A single phenylalanine is the only aromatic residue in a largely helical site on the target, a UPF0033 domain-containing protein from Gammaproteobacteria. The binder is an antibody Fv, with its heavy and light chains each numbered sequentially.

Target sequence: MSEIPSKIELDARGLSCPMPLLKLKQQLNCMQIGQWIEVKTTDPGSLRDFAAFTAMVGHIIHEQSEQDNEYLFIIEKRV

Starting design: VH: EVQLVESGGGLVKPGGSLRLSCAASGFTFSKSSMHWVRQTPEKRLEWVATISGDGGSTYFPDSVKGRFTISRDNAKNSLYLQMNSLRAEDTAVYYCARQGYDDDDDVHYGMDVWGQGTTVTVSS VL: DIVMTQTPLSLSVTPGQPASISCKSSQRLDFSSVLSMLNWYLQKPGQSPQLLIYYASTRASGVPDRFSGSGSGTDFTLKISRVEAEDVGVYYCMQDLYYEHTFGGGTKVEIK

Modelled complex:
């Protein structure tokens, strides 16, 4: 139980397409099924990219919000 | 300087087991995802396993899932492939390979370092 | 599963002449709007595979600029602008769009 992080954070603000998606993919591939990741981005392309990628692979976006041209995603690794 | 050296190949009967090893040197082993890729006698390349740097995540194709196990010992800079219930179609040269990593951009790219391979023959 | 199909199966090239190898995937390899998850490897005779190209067009460290990759979607090409003796071997494409890895069947390049 204490060996599994409760939440992982990925700061992809200031990065342009495709870098936020690349970093999300590689981080998810190093996580265990059931772990959650919080991702922050500023490139509006991340909205479409993250939705398409998680739907295609089978991960779950639990939360997606926008404030002051920053985007926040809470994503659960399911596969 | 960066080297991967496989060992443990040999001749085994169908249904048997074999354990392959890969010794790594010249890089920070624990930071790299590692793969096993096999090359069949027909020269086709087939990916068979991946393990994350900390060993926490593993991936396999359906063809070997449930029969093969990948593991690593980061203190010994060693990668392992445990192969059980071997079949004739598992006959191949087995390579270990490192996932490429770009320090500047902190991203992964192709398999940038491969070992020399170890031969596994599954035959009656 | 994503199937990778390479053509031609073999290629005989006069030294100094160009060569072109095609790789087609059974589904799009788009990763974002600008990136294709397509790699090229060369296996020289008696050697292990070596990475040539990743992200469809980015040359790996130490790869001569006579090698270039192009393409998007499902259609990709590796070109060698002037084939040299050291370029002989089998070329493989590979996709790594998600977490699975699938190789093409290979293209043998030889000097005639």
């Amino acid at each position: 139980m204490s060996e599994i992080p409760s939440k992982i954070e990925l700061d992809a603000r200031g990065l342009s397409c495709p870098m936020p998606l690349l970093k999300l993919k590689q981080q998810l591939n190093c996580m265990q099924i059931g772990q959650w990741i919080e991702v922050k981005t500023t490139d509006p392309g991340s909205l479409r990219d993250f939705a398409a990628f998680t739907a295609m692979v089978g991960h779950i976006i639990h939360e997606q919000s926008e404030q002051d041209n920053e985007y926040l995603f809470i994503i659960e690794k399911r596969v | 300087e960066v080297q991967l050296v496989e060992s443990g190949g040999g001749l085994v009967k169908p249904g048997g087991s074999l354990r392959l090893s890969c010794a790594a040197s010249g890089f920070t082993f624990s930071k790299s995802s590692m793969h096993w890729v096999r090359q069949t006698p027909e020269k086709r390349l087939e990916w068979v396993a991946t393990i994350s740097g900390d060993g926490g995540s593993t991936y396999f194709p359906d063809s070997v899932k449930g029969r093969f196990t990948i593991s690593r010992d980061n203190a010994k800079n060693s990668l392992y492939l445990q192969m059980n219930s071997l079949r004739a179609e598992d006959t191949a040269v087995y390579y270990c390979a490192r996932q490429g990593y770009d320090d500047d951009d902190d991203v992964h790219y192709g398999m940038d370092v491969w070992g020399q391979g170890t031969t596994v023959t599954v035959s009656s | 599963d994503i199937v990778m199909t390479q053509t031609p199966l073999s290629l005989s090239v006069t030294p100094g002449q160009p060569a072109s190898i095609s790789c087609k995937s059974s589904q799009r390899l788009d990763f974002s709007s600008v990136l294709s998850m397509l790699n090229w490897y060369l296996q020289k005779p008696g050697q292990s595979p070596q990475l040539l190209i990743y992200y469809a067009s980015t040359r790996a460290s130490g790869v001569p600029d006579r090698f270039s990759g192009s393409g998007s979607g499902t259609d990709f090409t590796l070109k060698i602008s002037r084939v040299e003796a050291e370029d002989v071997g089998v070329y493989y494409c590979m996709q790594d769009l998600y977490y699975e890895h699938t190789f093409g069947g290979g293209t043998k390049v030889e000097i005639k």

Every structure here, and every verdict on whether binding rises, falls or holds, is computed rather than measured. Each trial makes one or two replacements in the baseline, meaning the best design so far.

Does light Phe31 to Leu help, hurt or make no difference? It helps predicted binding and joins the baseline. Both versions of this CDR-L1 residue rest against target Leu21, Leu22, Lys25 and Phe53, and light Tyr98 now reaches target Phe53 too. The smaller leucine may simply fit this mostly nonpolar patch better.

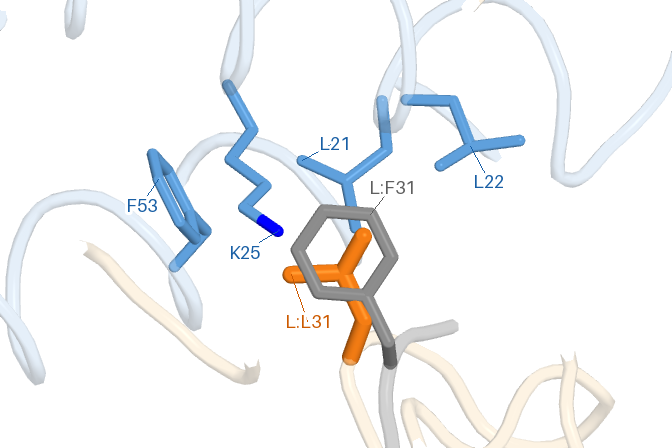
Light Phe31 (gray) to Leu (orange), with target Leu21, Leu22, Lys25 and Phe53 in blue. Only one of the repeated predictions is pictured each time, with dashes for its possible hydrogen bonds; some don't hold up in repeat predictions, and the text doesn't count them.

Is light Leu31 to Gln a good or bad idea? A bad one: predicted binding drops sharply, so leucine stays. The variant cannot be placed reliably on the target. Glutamine is close to leucine in size, but its polar amide probably suits target Leu21, Leu22 and Phe53 poorly.

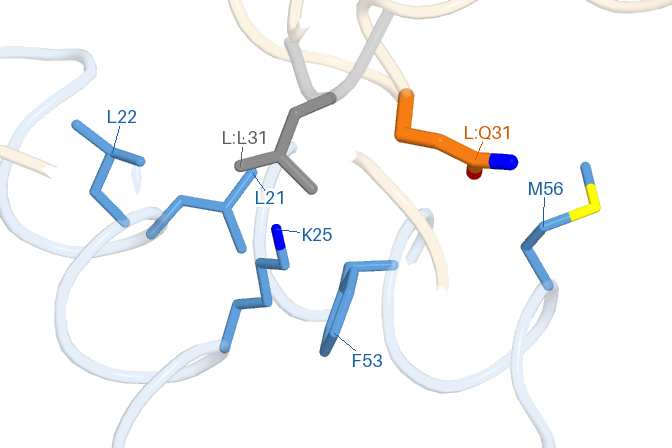
Light Leu31 to Gln, overlaid on the baseline pose, with target Leu21, Leu22, Lys25, Phe53 and Met56.

What does light Leu31 to Tyr do to affinity? Computed affinity falls steeply, and leucine stays. Again no dependable pose emerges. Since phenylalanine can occupy this spot, tyrosine's hydroxyl may add a burial or crowding cost beyond that of the ring.

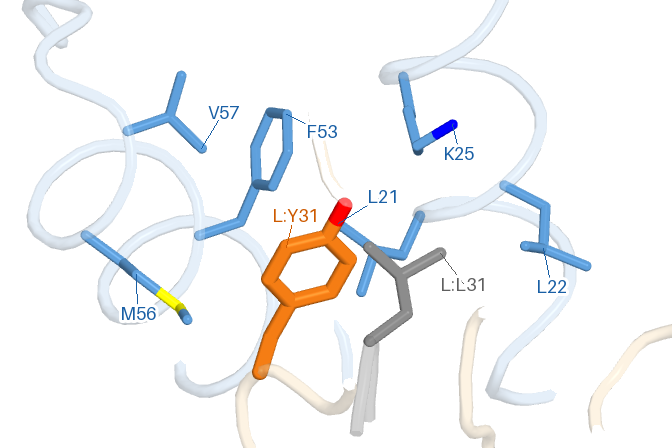
Light Leu31 to Tyr, with target Leu21, Leu22, Lys25, Phe53, Met56 and Val57.

How would you rate heavy His108 to Tyr? It is predicted to be about neutral, and the baseline stands. Either CDR-H3 residue lies against target Gln26 and hydrogen-bonds to it through the backbone, so the new ring seems to add little. Heavy Asp106 loses its backbone bond to that glutamine without evident cost.

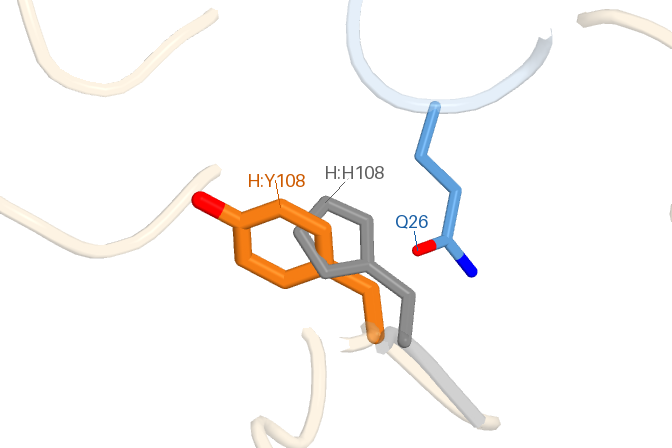
Heavy His108 to Tyr, beside target Gln26.

Are heavy Ser52 to Ile and light Asp96 to Phe a good or bad idea together? A bad idea: modelled binding is far weaker, and neither is kept. In the baseline, the serine touches target Cys30 and the aspartate's backbone hydrogen-bonds to target Lys25. The variant has no trustworthy pose to compare. Both replacements put nonpolar bulk where a small polar group sits, so crowding is plausible, but either could be responsible.

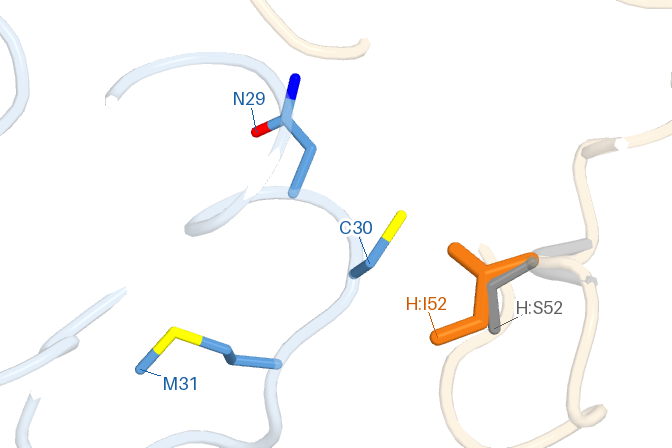
Heavy Ser52 to Ile, overlaid on the baseline pose, with target Asn29, Cys30 and Met31.

How do light Val34 to Ile and light Leu35 to Met affect affinity? Predicted affinity holds about steady, and the pair is set aside. In CDR-L1, isoleucine keeps valine's contact with target Pro18 and adds target Cys17, while methionine covers target Pro18 and Leu22 as leucine does. This patch appears to accept similar nonpolar groups without rewarding the extra reach.

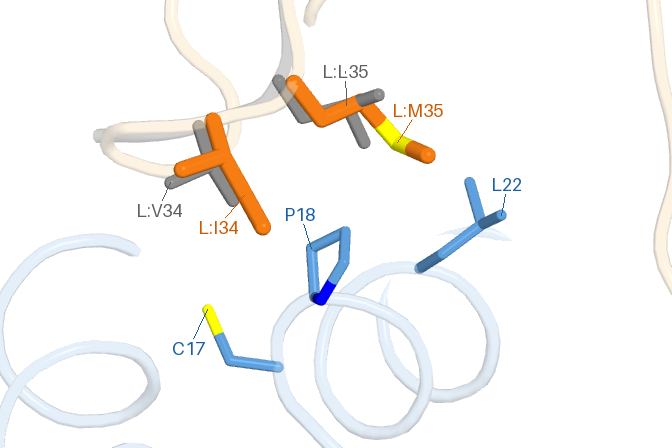
Light Val34 to Ile and light Leu35 to Met, with target Cys17, Pro18 and Leu22.

Does light Met37 to Asp help, hurt or leave binding alone? It hurts in the prediction, so methionine stays. Aspartate trades methionine's contact with target Leu22 for a salt bridge to target Lys25. Light Leu97 gains target Met56, but heavy Ser52, Tyr59 and Asp105 stop resting against target Cys30, Asn29 and Met19, respectively. The salt bridge probably cannot repay the lost packing and the cost of drawing a charge out of water.

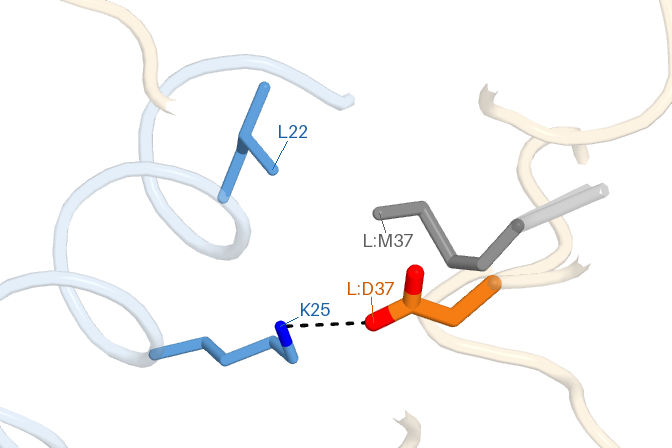
Light Met37 to Asp, with target Leu22 and Lys25.

Light Tyr99 to Ile: good idea or bad? A good one: computed affinity rises, and isoleucine enters the baseline. In CDR-L3, tyrosine only grazes target Asn29, whereas isoleucine settles against it. Nearby, light Leu97 gains target Met56, while light Tyr98 loses its backbone bond to target Asn29 and its contacts with target Phe53 and Met56. The compact, branched side chain seems to fit well enough to outweigh those losses.

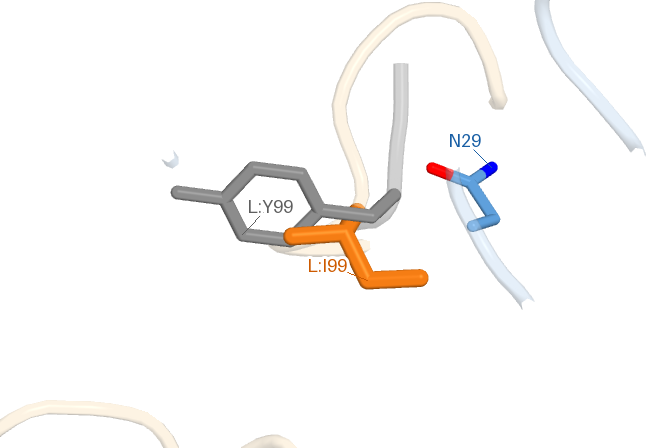
Light Tyr99 to Ile, beside target Asn29.

What is the effect of heavy Ser57 to Ala with heavy His108 to Thr? Predicted affinity increases, and both are carried forward. In CDR-H2, alanine gives up serine's hydrogen bonds to the backbone of target Cys30 and Met31 but still touches Cys30. Threonine keeps the backbone bond to target Gln26 and exchanges histidine's packing for a side-chain hydrogen bond to it. That bond may be the source of the gain, though this trial cannot separate the two replacements.

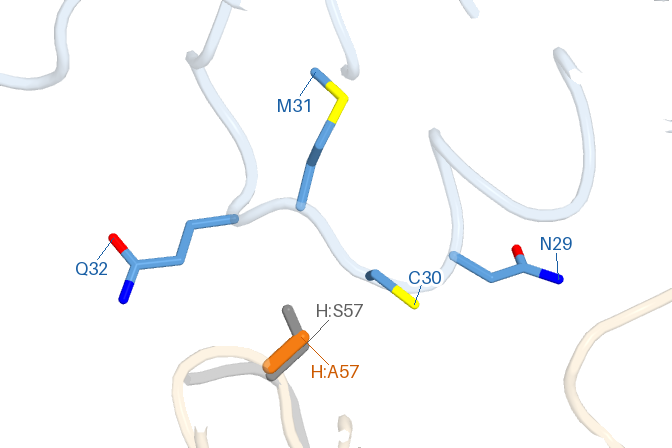
Heavy Ser57 to Ala, with target Asn29, Cys30, Met31 and Gln32.

How would you rate heavy Ser33 to Arg with light Ile99 to Leu? The pair hurts modelled binding badly and is dropped. In CDR-H1, serine hardly meets target Cys30, while arginine bonds to the backbone of target Gln26 and lies against target Asn29. Leucine, however, only skims target Asn29 and Val79, losing isoleucine's close fit. Heavy Tyr59 still touches target Lys77 but no longer hydrogen-bonds to it, and both it and heavy Ala57 gain contact with target Met31. The long arginine may disturb this region, or leucine may have an unsuitable shape; neither is tested alone.

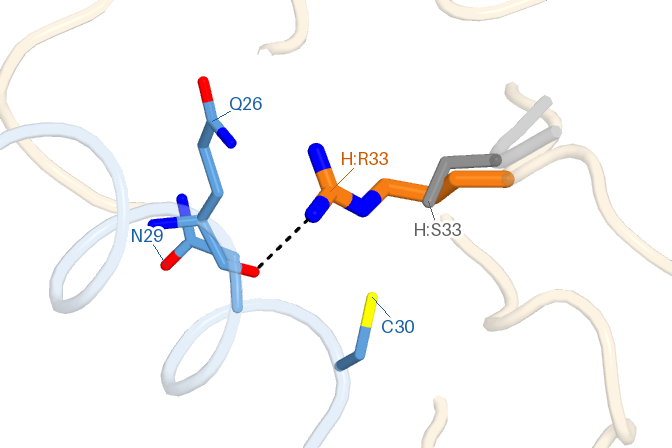
Heavy Ser33 to Arg, with target Gln26, Asn29 and Cys30.

Is heavy Ser52 to Lys a good or bad idea for binding? A bad one: expected binding falls a long way, and serine stays. Both residues touch target Cys30, but with lysine the rest of CDR-H2 loosens. Heavy Gly56 loses its bond to target Gln32, heavy Ala57 leaves target Cys30, and heavy Tyr59 loses its bond to the backbone of target Asn29. Gains elsewhere, including a salt bridge from heavy Asp106 to target Lys23, do not compensate. The loop probably needs a small residue here to sit close.

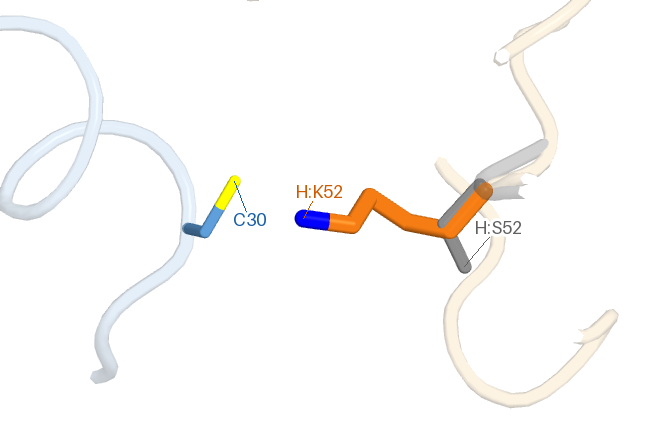
Heavy Ser52 to Lys, with the baseline binder overlaid on the variant's pose, beside target Cys30.

What does heavy Val107 to Ala do to affinity? Computed affinity decreases, so valine is retained. This CDR-H3 valine nestles against target Leu22, Lys23 and Gln26, whereas alanine merely brushes target Met19, Lys23 and Gln26. Removing two methyl groups likely leaves a gap against the helix.

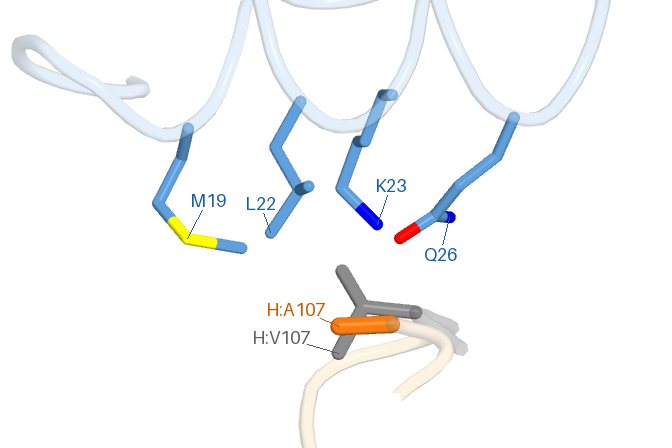
Heavy Val107 to Ala, with target Met19, Leu22, Lys23 and Gln26.

Is light Ile99 to Asn helpful, harmful or neutral? It is predicted to be harmful, and isoleucine stays. Asparagine makes only glancing contact with target Asn29. Light Asp96 gains a salt bridge to target Lys25 and light Tyr98 recovers contacts with target Asn29 and Phe53, but heavy Gly56 loses target Gln32 and light Leu97 loses target Met56. As in the comparison with tyrosine, isoleucine's snug fit appears to be worth more than those light Tyr98 contacts.

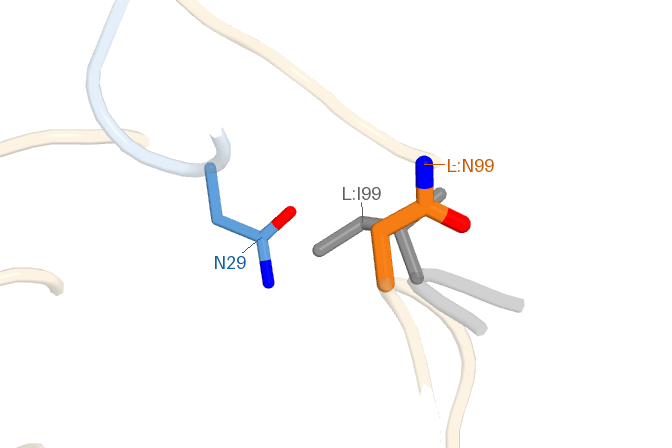
Light Ile99 to Asn, beside target Asn29.

Heavy Tyr59 to Leu with heavy Asp105 to Tyr: good idea or bad? Bad: predicted binding drops sharply, and the baseline stands. Heavy Tyr59 lies against target Asn29 and hydrogen-bonds to its backbone and to target Lys77; leucine, shorter and without a hydroxyl, scarcely reaches either. At heavy position 105, tyrosine keeps the backbone bond to target Lys23 but loses aspartate's contact with target Met19. New contacts elsewhere, with target Lys23, Phe53 and Val79, do not make up the difference. Losing heavy Tyr59 is a plausible cause, but its share is unknown.

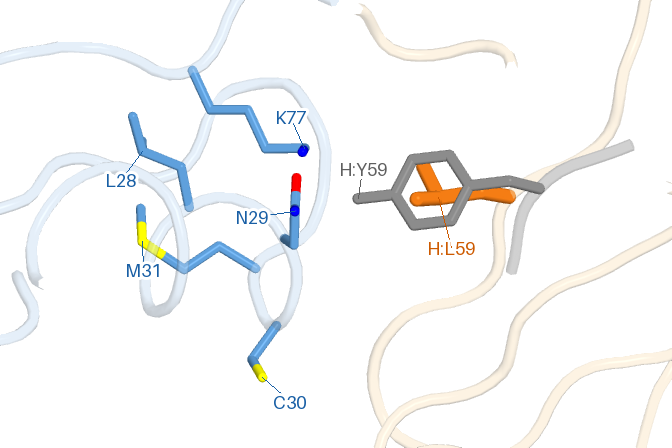
Heavy Tyr59 to Leu, with target Leu28, Asn29, Cys30, Met31 and Lys77.

How does light Met37 to Val affect affinity? Modelled affinity decreases, and methionine is kept. In this baseline, methionine only lightly touches target Leu22 and Lys25, and valine makes no consistent contact at all. Heavy Tyr59 and Asp106 even gain interactions, so the contacts do not readily explain the loss. Methionine may help support the neighbouring loops.

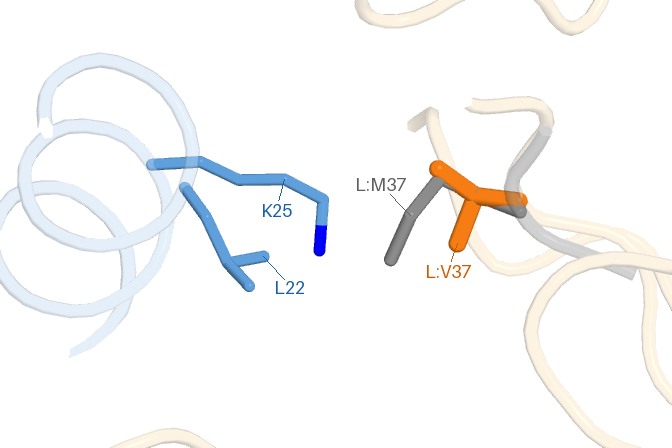
Light Met37 to Val, with target Leu22 and Lys25.

Does heavy Thr108 to Leu help, hurt or change nothing? It hurts predicted binding, so threonine stays. Leucine keeps the backbone bond to target Gln26 and rests against that residue, but cannot make threonine's side-chain hydrogen bond. Heavy Val107 also loses touch with target Gln26. This suggests that a small hydroxyl-bearing residue serves better here than added bulk.

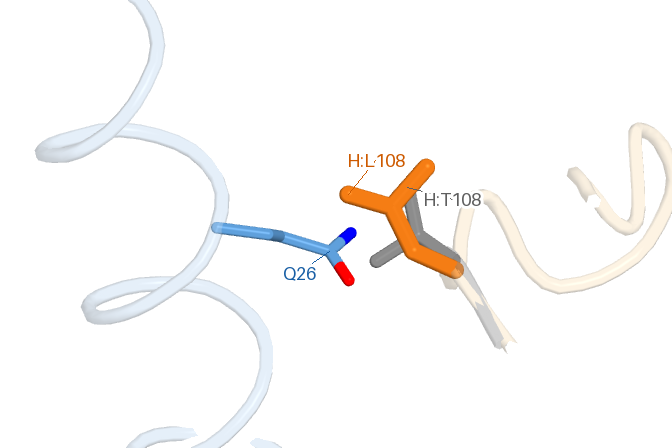
Heavy Thr108 to Leu, beside target Gln26.

The best design of the series carries light Phe31 to Leu, light Tyr99 to Ile, heavy Ser57 to Ala and heavy His108 to Thr. It is predicted to bind far better than the starting design, with moderate confidence in the modelled interface.

Final design: VH: EVQLVESGGGLVKPGGSLRLSCAASGFTFSKSSMHWVRQTPEKRLEWVATISGDGGATYFPDSVKGRFTISRDNAKNSLYLQMNSLRAEDTAVYYCARQGYDDDDDVTYGMDVWGQGTTVTVSS VL: DIVMTQTPLSLSVTPGQPASISCKSSQRLDLSSVLSMLNWYLQKPGQSPQLLIYYASTRASGVPDRFSGSGSGTDFTLKISRVEAEDVGVYYCMQDLYIEHTFGGGTKVEIK

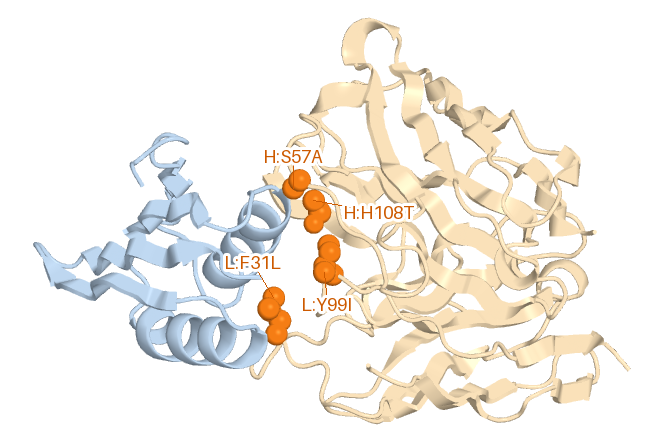
The whole final complex, with the target in pale blue, the binder in pale orange and the side chains that differ from the start as orange spheres.

For this target, the predictions favor aliphatic side chains of well-matched size: leucine at light 31 against target Leu21, Leu22, Lys25 and Phe53, isoleucine at light 99 against target Asn29, and valine at heavy 107 against target Leu22, Lys23 and Gln26. They prefer methionine at light 37, while light 34 and 35 tolerate similar nonpolar residues near target Pro18. The favored polar contacts come from threonine at heavy 108, bonding to target Gln26, and probably tyrosine at heavy 59, spanning target Asn29 and Lys77. Beside target Cys30, the favored design keeps heavy 52 and 57 small.

The predictions argue against glutamine or an aromatic ring at light 31, bulk at heavy 52, and trimming heavy 107 or light 37. They also give little reason to trade close packing for a salt bridge, since every variant that gains one here is expected to bind more weakly.